Biochemist: The target is 6008_t:CDS:1 from Glomeromycetes, possibly just one domain of it: MTYINEPKGNYYIIADHLRTTIFALADGATFEPKGRGYILRKLVKKATLLSHLLHLNSEHLQKISEKLIEVNASYYQHLKEKEVLIISELKKEIEKNQKFIVRTNQELEKYYTPEIMAEDIFF

The starting design is a 94-residue minibinder: SLLKALKKITKIVKHVKSAEDVKEVREILLVIAFEKYDDDDDDDDEDEDEEELISAMAEFLALLAQYAASGGGDKKLAKALMRKLKRIEKLLKQ

Co-folded model of the target and the binder:
């Protein structure tokens, strides 16, 4: 919970978790529900939550991921060779978590009384 | 960190001034709910617990919005808000 008001730390955590996931996916890991896959799911889940708090969308996260691959590809060329697979799998997991955030937000508003703006009615 | 989040919500409730304060509380509750539950899980019991927690949070937010709109001085609303927050805390501990 301390990360709600710490935007620089949040950005670092996003980059760190995406980098760890990128390397693991390049090495053949998957987002399976157990073992290493479960850990990767948790890393991407946290990165997605922090990106929501920073108002970053899927395109921002994709560009961050592409940059992480680019800066590491000179030393680890396998990242570039698998980039399409890595970005595709990562995008699917991110979008899953983004949908969960949207659904949860909608449910949090379900008892919200209708807010009829009196000014809107009388303009 | 859960304790810190609940303390922050309590402080905001005591000094609520605007819709922006209600928005801040909603973001805190969203983070709590998102971190507690995994959407991948097919466990129906967890889904019922999730629904109960989210419903309690939604009720709290609706009442908080009403309290903020009324100017934040209604002692009966403040007491009701604290009861609902305790309900949320209880659900988080189970």
């Amino acid at each position: 919970m301390t990360y709600i008001n710490e935007p620089k730390g949040n950005y670092y955590i996003i980059a760190d978790h995406l980098r760890t996931t990128i390397f693991a996916l390049a090495d053949g890991a998957t987002f399976e529900p157990k073992g290493r896959g479960y850990i990767l799911r948790k890393l991407v889940k946290k990165a997605t939550l922090l990106s929501h708090l920073l108002h970053l969308n899927s395109e921002h996260l994709q560009k961050i991921s592409e940059k992480l691959i680019e800066v590491n590809a000179s030393y680890y060329q396998h990242l570039k060779e698998k980039e399409v697979l890595i970005i595709s799998e990562l995008k699917k997991e991110i979008e899953k978590n983004q949908k969960f955030i949207v659904r949860t937000n909608q449910e949090l508003e379900k008892y919200y009384t209708p807010e009829i703006m009196a000014e809107d009615i009388f303009f | 960190s859960l304790l810190k989040a609940l303390k922050k919500i309590t402080k905001i409730v005591k000094h609520v001034k605007s819709a922006e304060d209600v928005k801040e509380v909603r973001e805190i509750l969203l983070v709590i709910a998102f971190e507690k539950y995994d959407d991948d899980d097919d466990d129906d019991d967890e889904d019922e617990d999730e629904e109960e927690l989210i419903s309690a949070m939604a009720e709290f937010l609706a009442l908080l919005a009403q309290y903020a709109a009324s100017g934040g001085g209604d002692k009966k609303l403040a007491k009701a808000l604290m009861r609902k927050l305790k309900r949320i805390e209880k659900l988080l501990k189970q």

How does it sit?

Structural biologist: The binder's second helix lies against target residues including Leu49, His52, Phe100 and Ile101, and reaches the target's N-terminus. Its third helix covers the target's Glu107, Leu108 and Tyr111. All structures and outcomes here are computed, with nothing measured at the bench.

Biochemist: What does A62L do? Ala62, in the third helix, touches the target's Tyr111.

Structural biologist: It is neither a better nor a poorer predicted binder, so the start remains the incumbent, the best design so far. Leucine also reaches the target's Tyr112, without evident benefit.

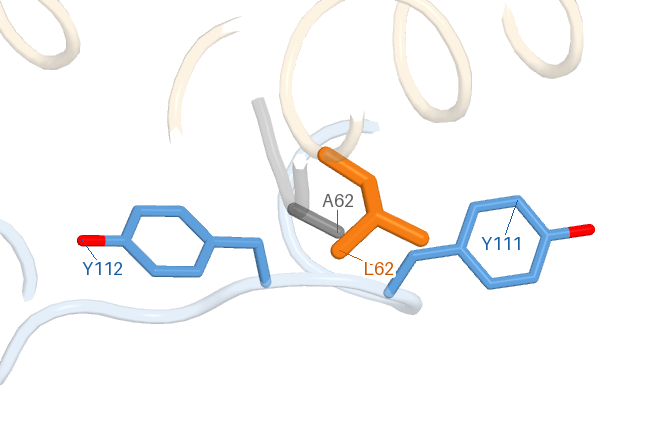
A62L beside target Tyr111 and Tyr112, with the old side chain gray, the new one orange and target residues blue. Each close-up shows one of several predicted models, with close polar atoms joined by dashes; the text follows the consensus of the predictions, so the two can differ.

Biochemist: And R26I? Arg26, in the second helix, forms a salt bridge with the target's Glu109.

Structural biologist: That design is a far poorer predicted binder. Isoleucine touches the target's Glu109 and Tyr112, but the binder moves and its third helix loses some contacts. The charge pair probably helps hold it in place.

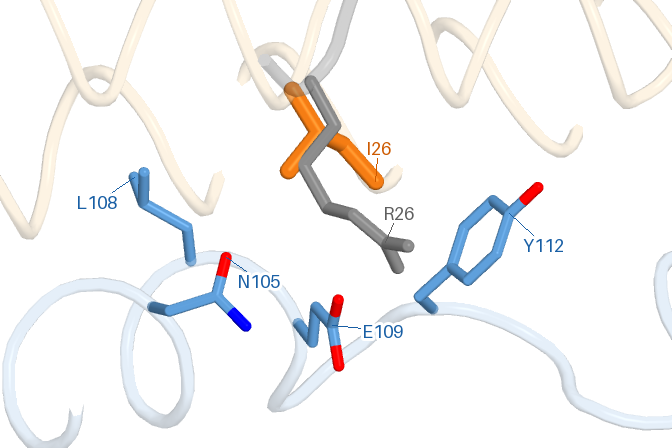
R26I with target Asn105, Leu108, Glu109 and Tyr112.

Biochemist: One turn along, Leu30 rests against the target's His52, Ile101 and Thr104. What about L30K?

Structural biologist: The result is a far poorer predicted binder. Lysine instead meets the target's Asn105 and Leu108 and pairs with Glu109, while the binder repositions. A new salt bridge apparently cannot make up for leucine's nonpolar fit.

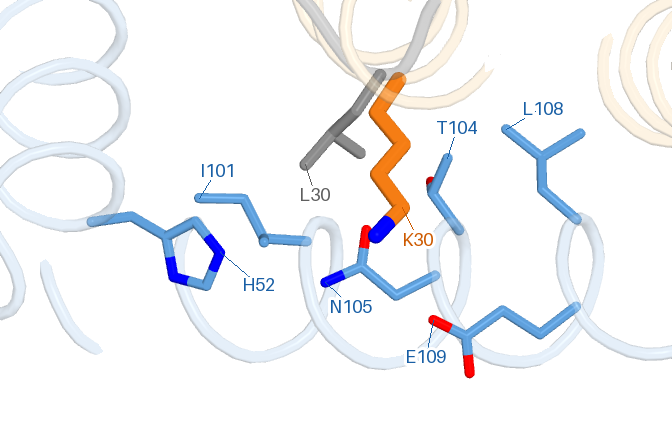
L30K with target His52, Ile101, Thr104 and Glu109.

Biochemist: Ala33, on the same helix, only grazes the target's Thr104. How does A33G fare?

Structural biologist: It is a far poorer predicted binder, and its placement is too uncertain to describe contacts. Glycine's flexibility may destabilize the helix.

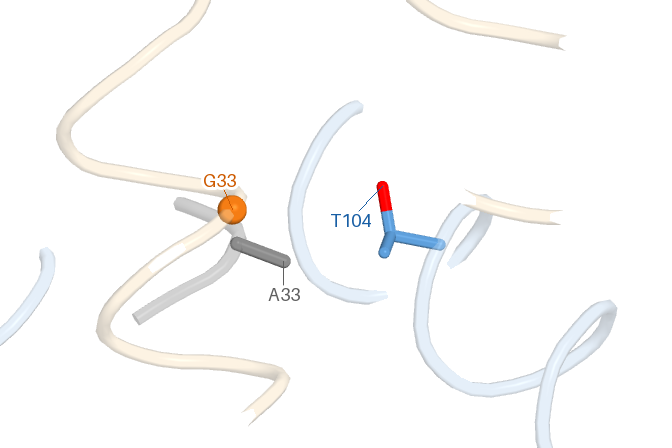
A33G near target Thr104.

Biochemist: In the third helix, Ser55 hydrogen-bonds to the target's Tyr111. What comes of S55L?

Structural biologist: An equally good predicted binder, so the incumbent stays. Leucine leans against that tyrosine, perhaps trading the hydrogen bond for comparable nonpolar contact.

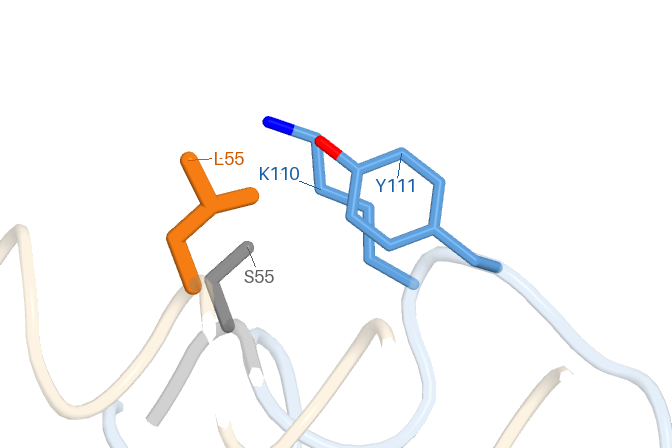
S55L with target Lys110 and Tyr111.

Biochemist: Phe34, in the second helix, touches the target's Lys45, Leu49, Asn97, Phe100 and Ile101, and its backbone hydrogen-bonds to Lys45. What about F34L?

Structural biologist: This design is a poorer predicted binder. Leucine keeps the backbone bond and reaches the target's Thr104, but no longer nestles against Lys45 or Asn97. Its branched shape may suit the site less than a flat ring.

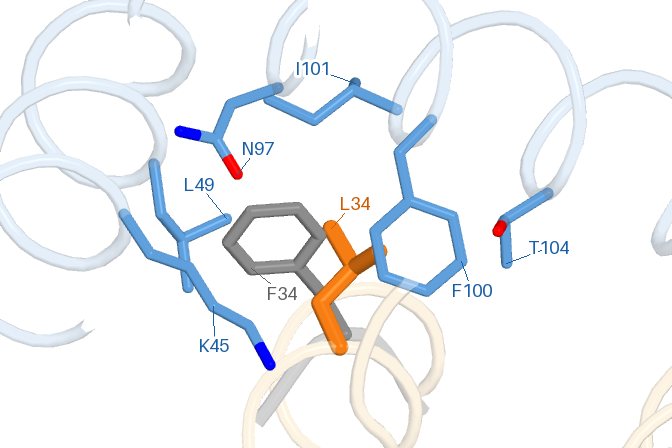
F34L with target Lys45, Leu49, Asn97, Phe100, Ile101 and Thr104.

Biochemist: And F34A, which removes that same ring?

Structural biologist: As a predicted binder, it is about level with the incumbent, which stays. Alanine retains the backbone bond and touches the target's Leu49 and Phe100. Lost contact alone therefore cannot explain leucine's result; an awkward fit seems likelier.

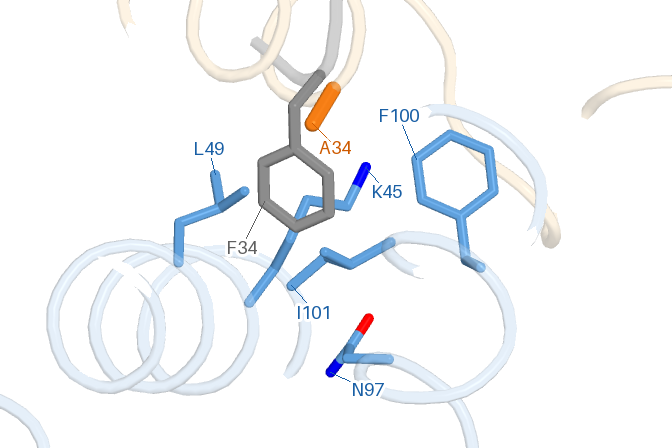
F34A with target Lys45, Leu49, Phe100 and Ile101.

Biochemist: Ala58, in the third helix, sits against the target's Leu108, Lys110 and Tyr111. What does A58L give?

Structural biologist: A poorer predicted binder. Leucine keeps the target's Leu108 and Tyr111 but loses Lys110, and the binder's Glu59 parts from Tyr111. The extra bulk probably prevents the helix from settling closely.

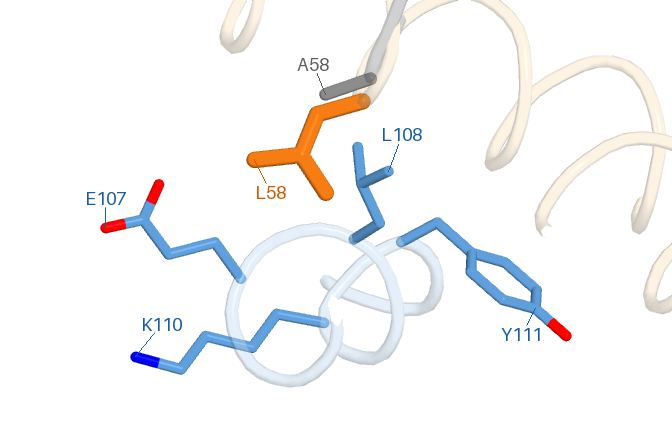
A58L with target Leu108, Lys110 and Tyr111.

Biochemist: What if that same alanine becomes glutamate, A58E?

Structural biologist: Then the design is a far poorer predicted binder. Glutamate also loses the target's Lys110 and lies close to its Glu107, likely adding charge repulsion to crowding.

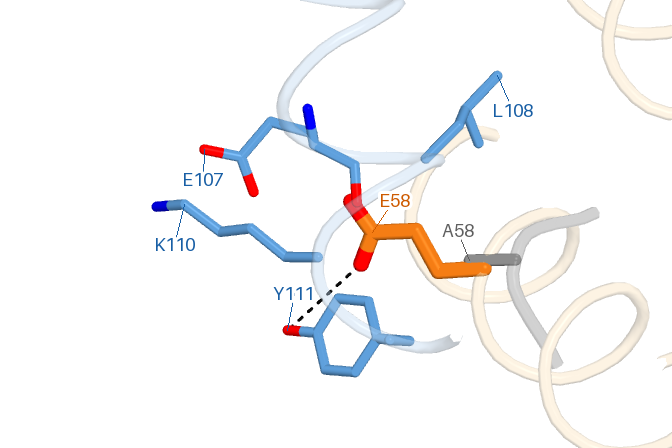
A58E with target Glu107, Leu108, Lys110 and Tyr111.

Biochemist: Ile32, in the second helix, touches the target's Met1. How about I32W?

Structural biologist: It is a comparable predicted binder and is not kept. Tryptophan makes no lasting contact with the target, suggesting that this touch on Met1 contributes little.

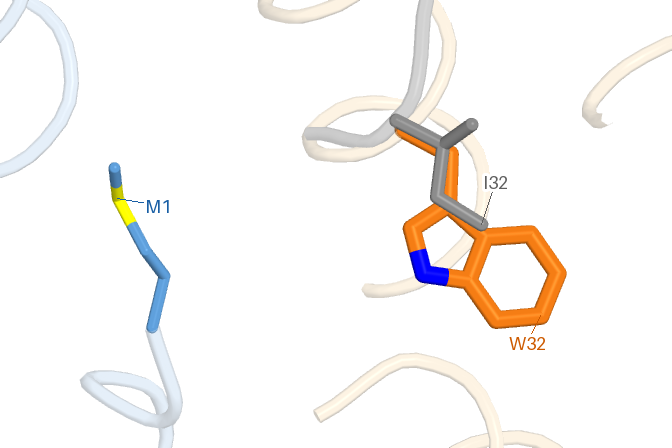
I32W near target Met1.

Biochemist: What about S55G, at the serine that bonds to the target's Tyr111?

Structural biologist: The design is no better or poorer a predicted binder, and the incumbent holds. Glycine only brushes the tyrosine. Taken with the leucine replacement, this suggests the hydrogen bond is dispensable.

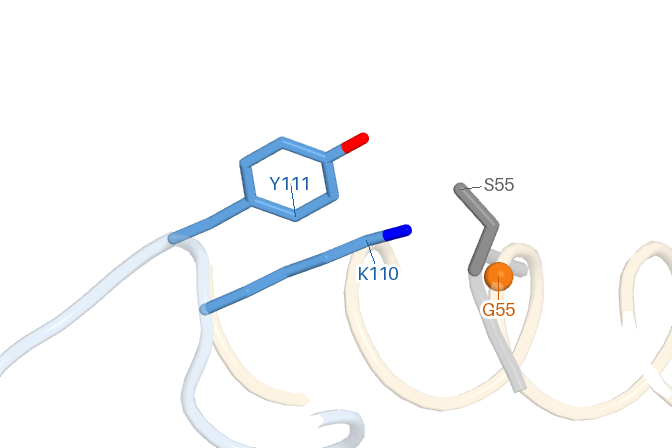
S55G with target Lys110 and Tyr111.

Biochemist: And L30Y, at the leucine lying against the target's His52, Ile101 and Thr104?

Structural biologist: That makes a far poorer predicted binder, with no reliable placement on the target. Tyrosine may be too bulky. Alongside the lysine result, it points to a need for a compact nonpolar side chain.

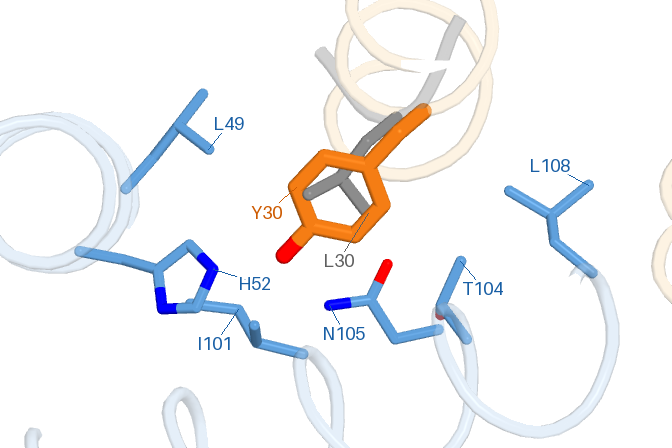
L30Y with target Leu49, His52, Ile101 and Thr104.

Biochemist: F34Y adds a hydroxyl to the ring beside the target's Lys45, Leu49, Phe100 and Ile101. What follows?

Structural biologist: It is a better predicted binder and becomes the incumbent. Tyrosine keeps those contacts and the backbone bond, loses the target's Asn97, and adds a hydrogen bond to the backbone of Lys45. The hydroxyl plausibly anchors a ring that already fits.

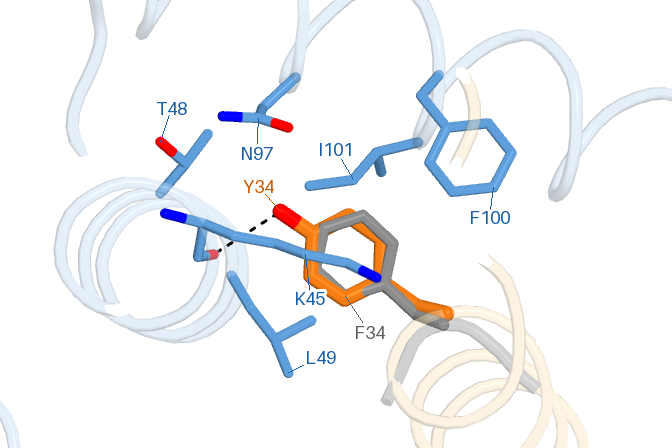
F34Y with target Lys45, Thr48, Leu49, Phe100 and Ile101.

Biochemist: Ala65, in the third helix, has no consistent contact with the target. What does A65Q do on top of Tyr34?

Structural biologist: The design is a better predicted binder, and the incumbent now carries both replacements. Glutamine lies against the target's Tyr112 and hydrogen-bonds to the backbone of Thr113, while the binder's Ala19 meets the target's Glu115. A longer polar side chain seems to secure this loop.

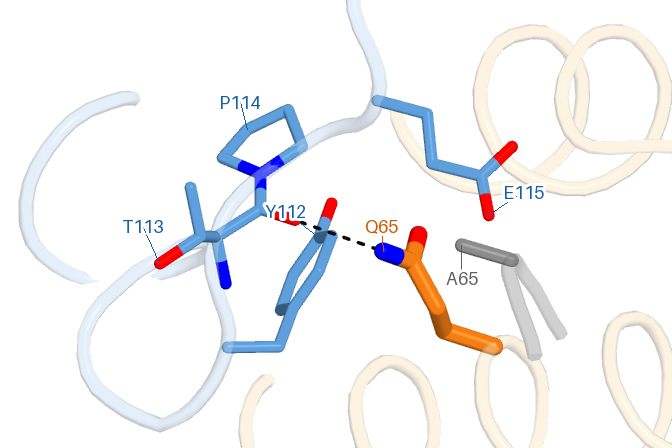
A65Q with target Tyr112, Thr113, Pro114 and Glu115.

Biochemist: Glu51, earlier in that helix, has no regular partner on the target. What about E51M?

Structural biologist: Compared with the incumbent, it is a poorer predicted binder. Methionine finds no partner either, and the binder's Arg26 loses its hydrogen bond to the target's Asn105. Local contacts don't explain the result.

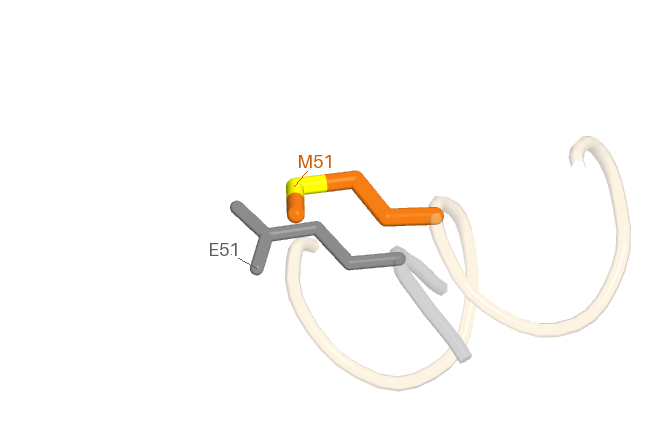
E51M, with no target residue close enough to draw.

Biochemist: Glu46, also in the third helix, makes no lasting target contact. How does E46P fare?

Structural biologist: It is a poorer predicted binder. Proline stays clear of the target too, yet the binder's Ala19 leaves the target's Glu115 and its Arg26 loses the bond to Asn105. Proline may distort the helix, acting indirectly.

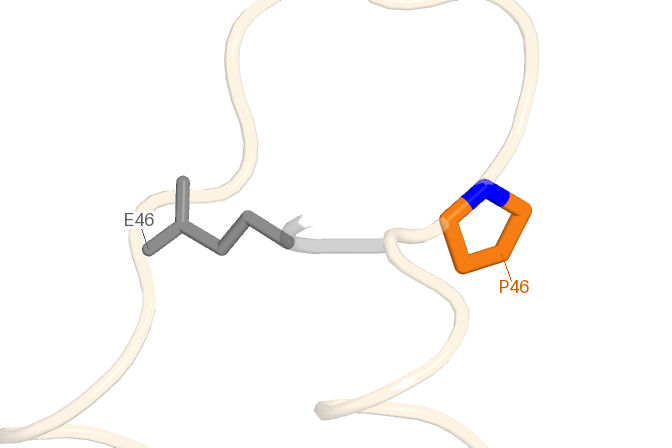
E46P, with the old binder laid onto the new pose and no target residue close enough to draw.

Biochemist: Tyr37, in the loop after the second helix, hydrogen-bonds through its backbone to the target's Lys45. And Y37H?

Structural biologist: An equivalent predicted binder, so the incumbent stands. Histidine preserves the bond, as one might expect of a backbone interaction, and touches the target's Phe100. Gains and losses elsewhere may cancel.

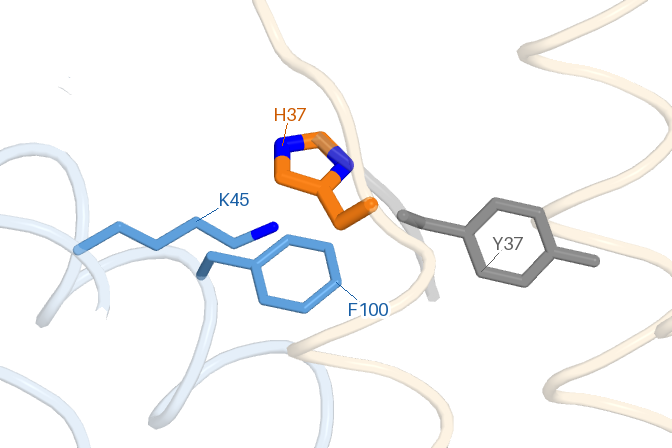
Y37H with target Lys45 and Phe100.

Biochemist: Ala69, in the third helix, has no persistent target contact. What does A69R bring?

Structural biologist: It roughly matches the incumbent as a predicted binder and is not adopted. Arginine forms a salt bridge with the target's Glu115, but such a pair at the rim may gain little over contact with water.

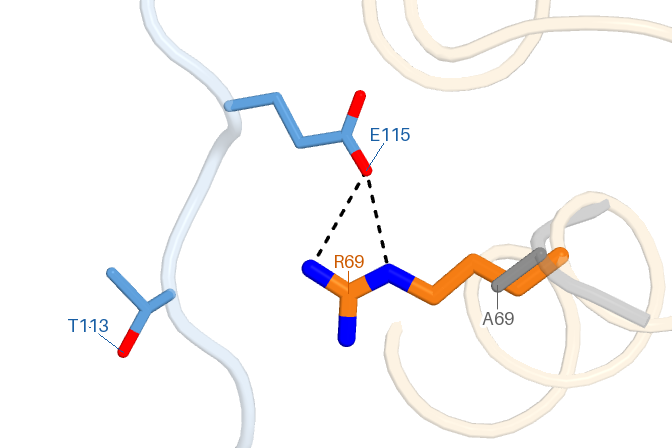
A69R with target Thr113 and Glu115.

Biochemist: Which design is best overall?

Structural biologist: The one with F34Y and A65Q, a far better predicted binder than the start, with a confidently modelled interface: SLLKALKKITKIVKHVKSAEDVKEVREILLVIAYEKYDDDDDDDDEDEDEEELISAMAEFLALLQQYAASGGGDKKLAKALMRKLKRIEKLLKQ

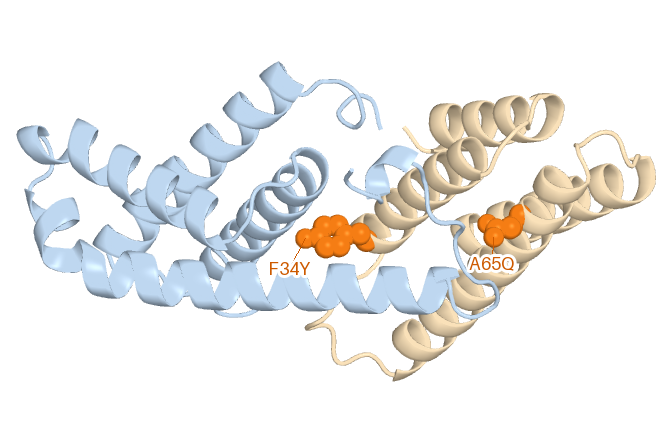
The final complex, target pale blue and binder pale orange, with side chains that differ from the start as orange spheres.

Biochemist: So what does this target want from a binder?

Structural biologist: On the second helix, the predictions favor arginine at 26 to pair with the target's Glu109, leucine at 30 against its Thr104 and Leu108, alanine at 33, and tyrosine at 34 between its Lys45, Leu49 and Phe100. On the third, they favor a small alanine at 58 against the target's Leu108 and Tyr111, and glutamine at 65 reaching Tyr112 and Thr113. Both retained replacements add hydrogen bonds to the target's backbone.

Binder positions 32, 37, 55, 62 and 69 tolerate the replacements tried. The predictions argue against losing the charge at 26, lysine or tyrosine at 30, glycine at 33, leucine at 34, and bulk or negative charge at 58. They also disfavor proline at 46 and methionine at 51, although neither sits at the interface.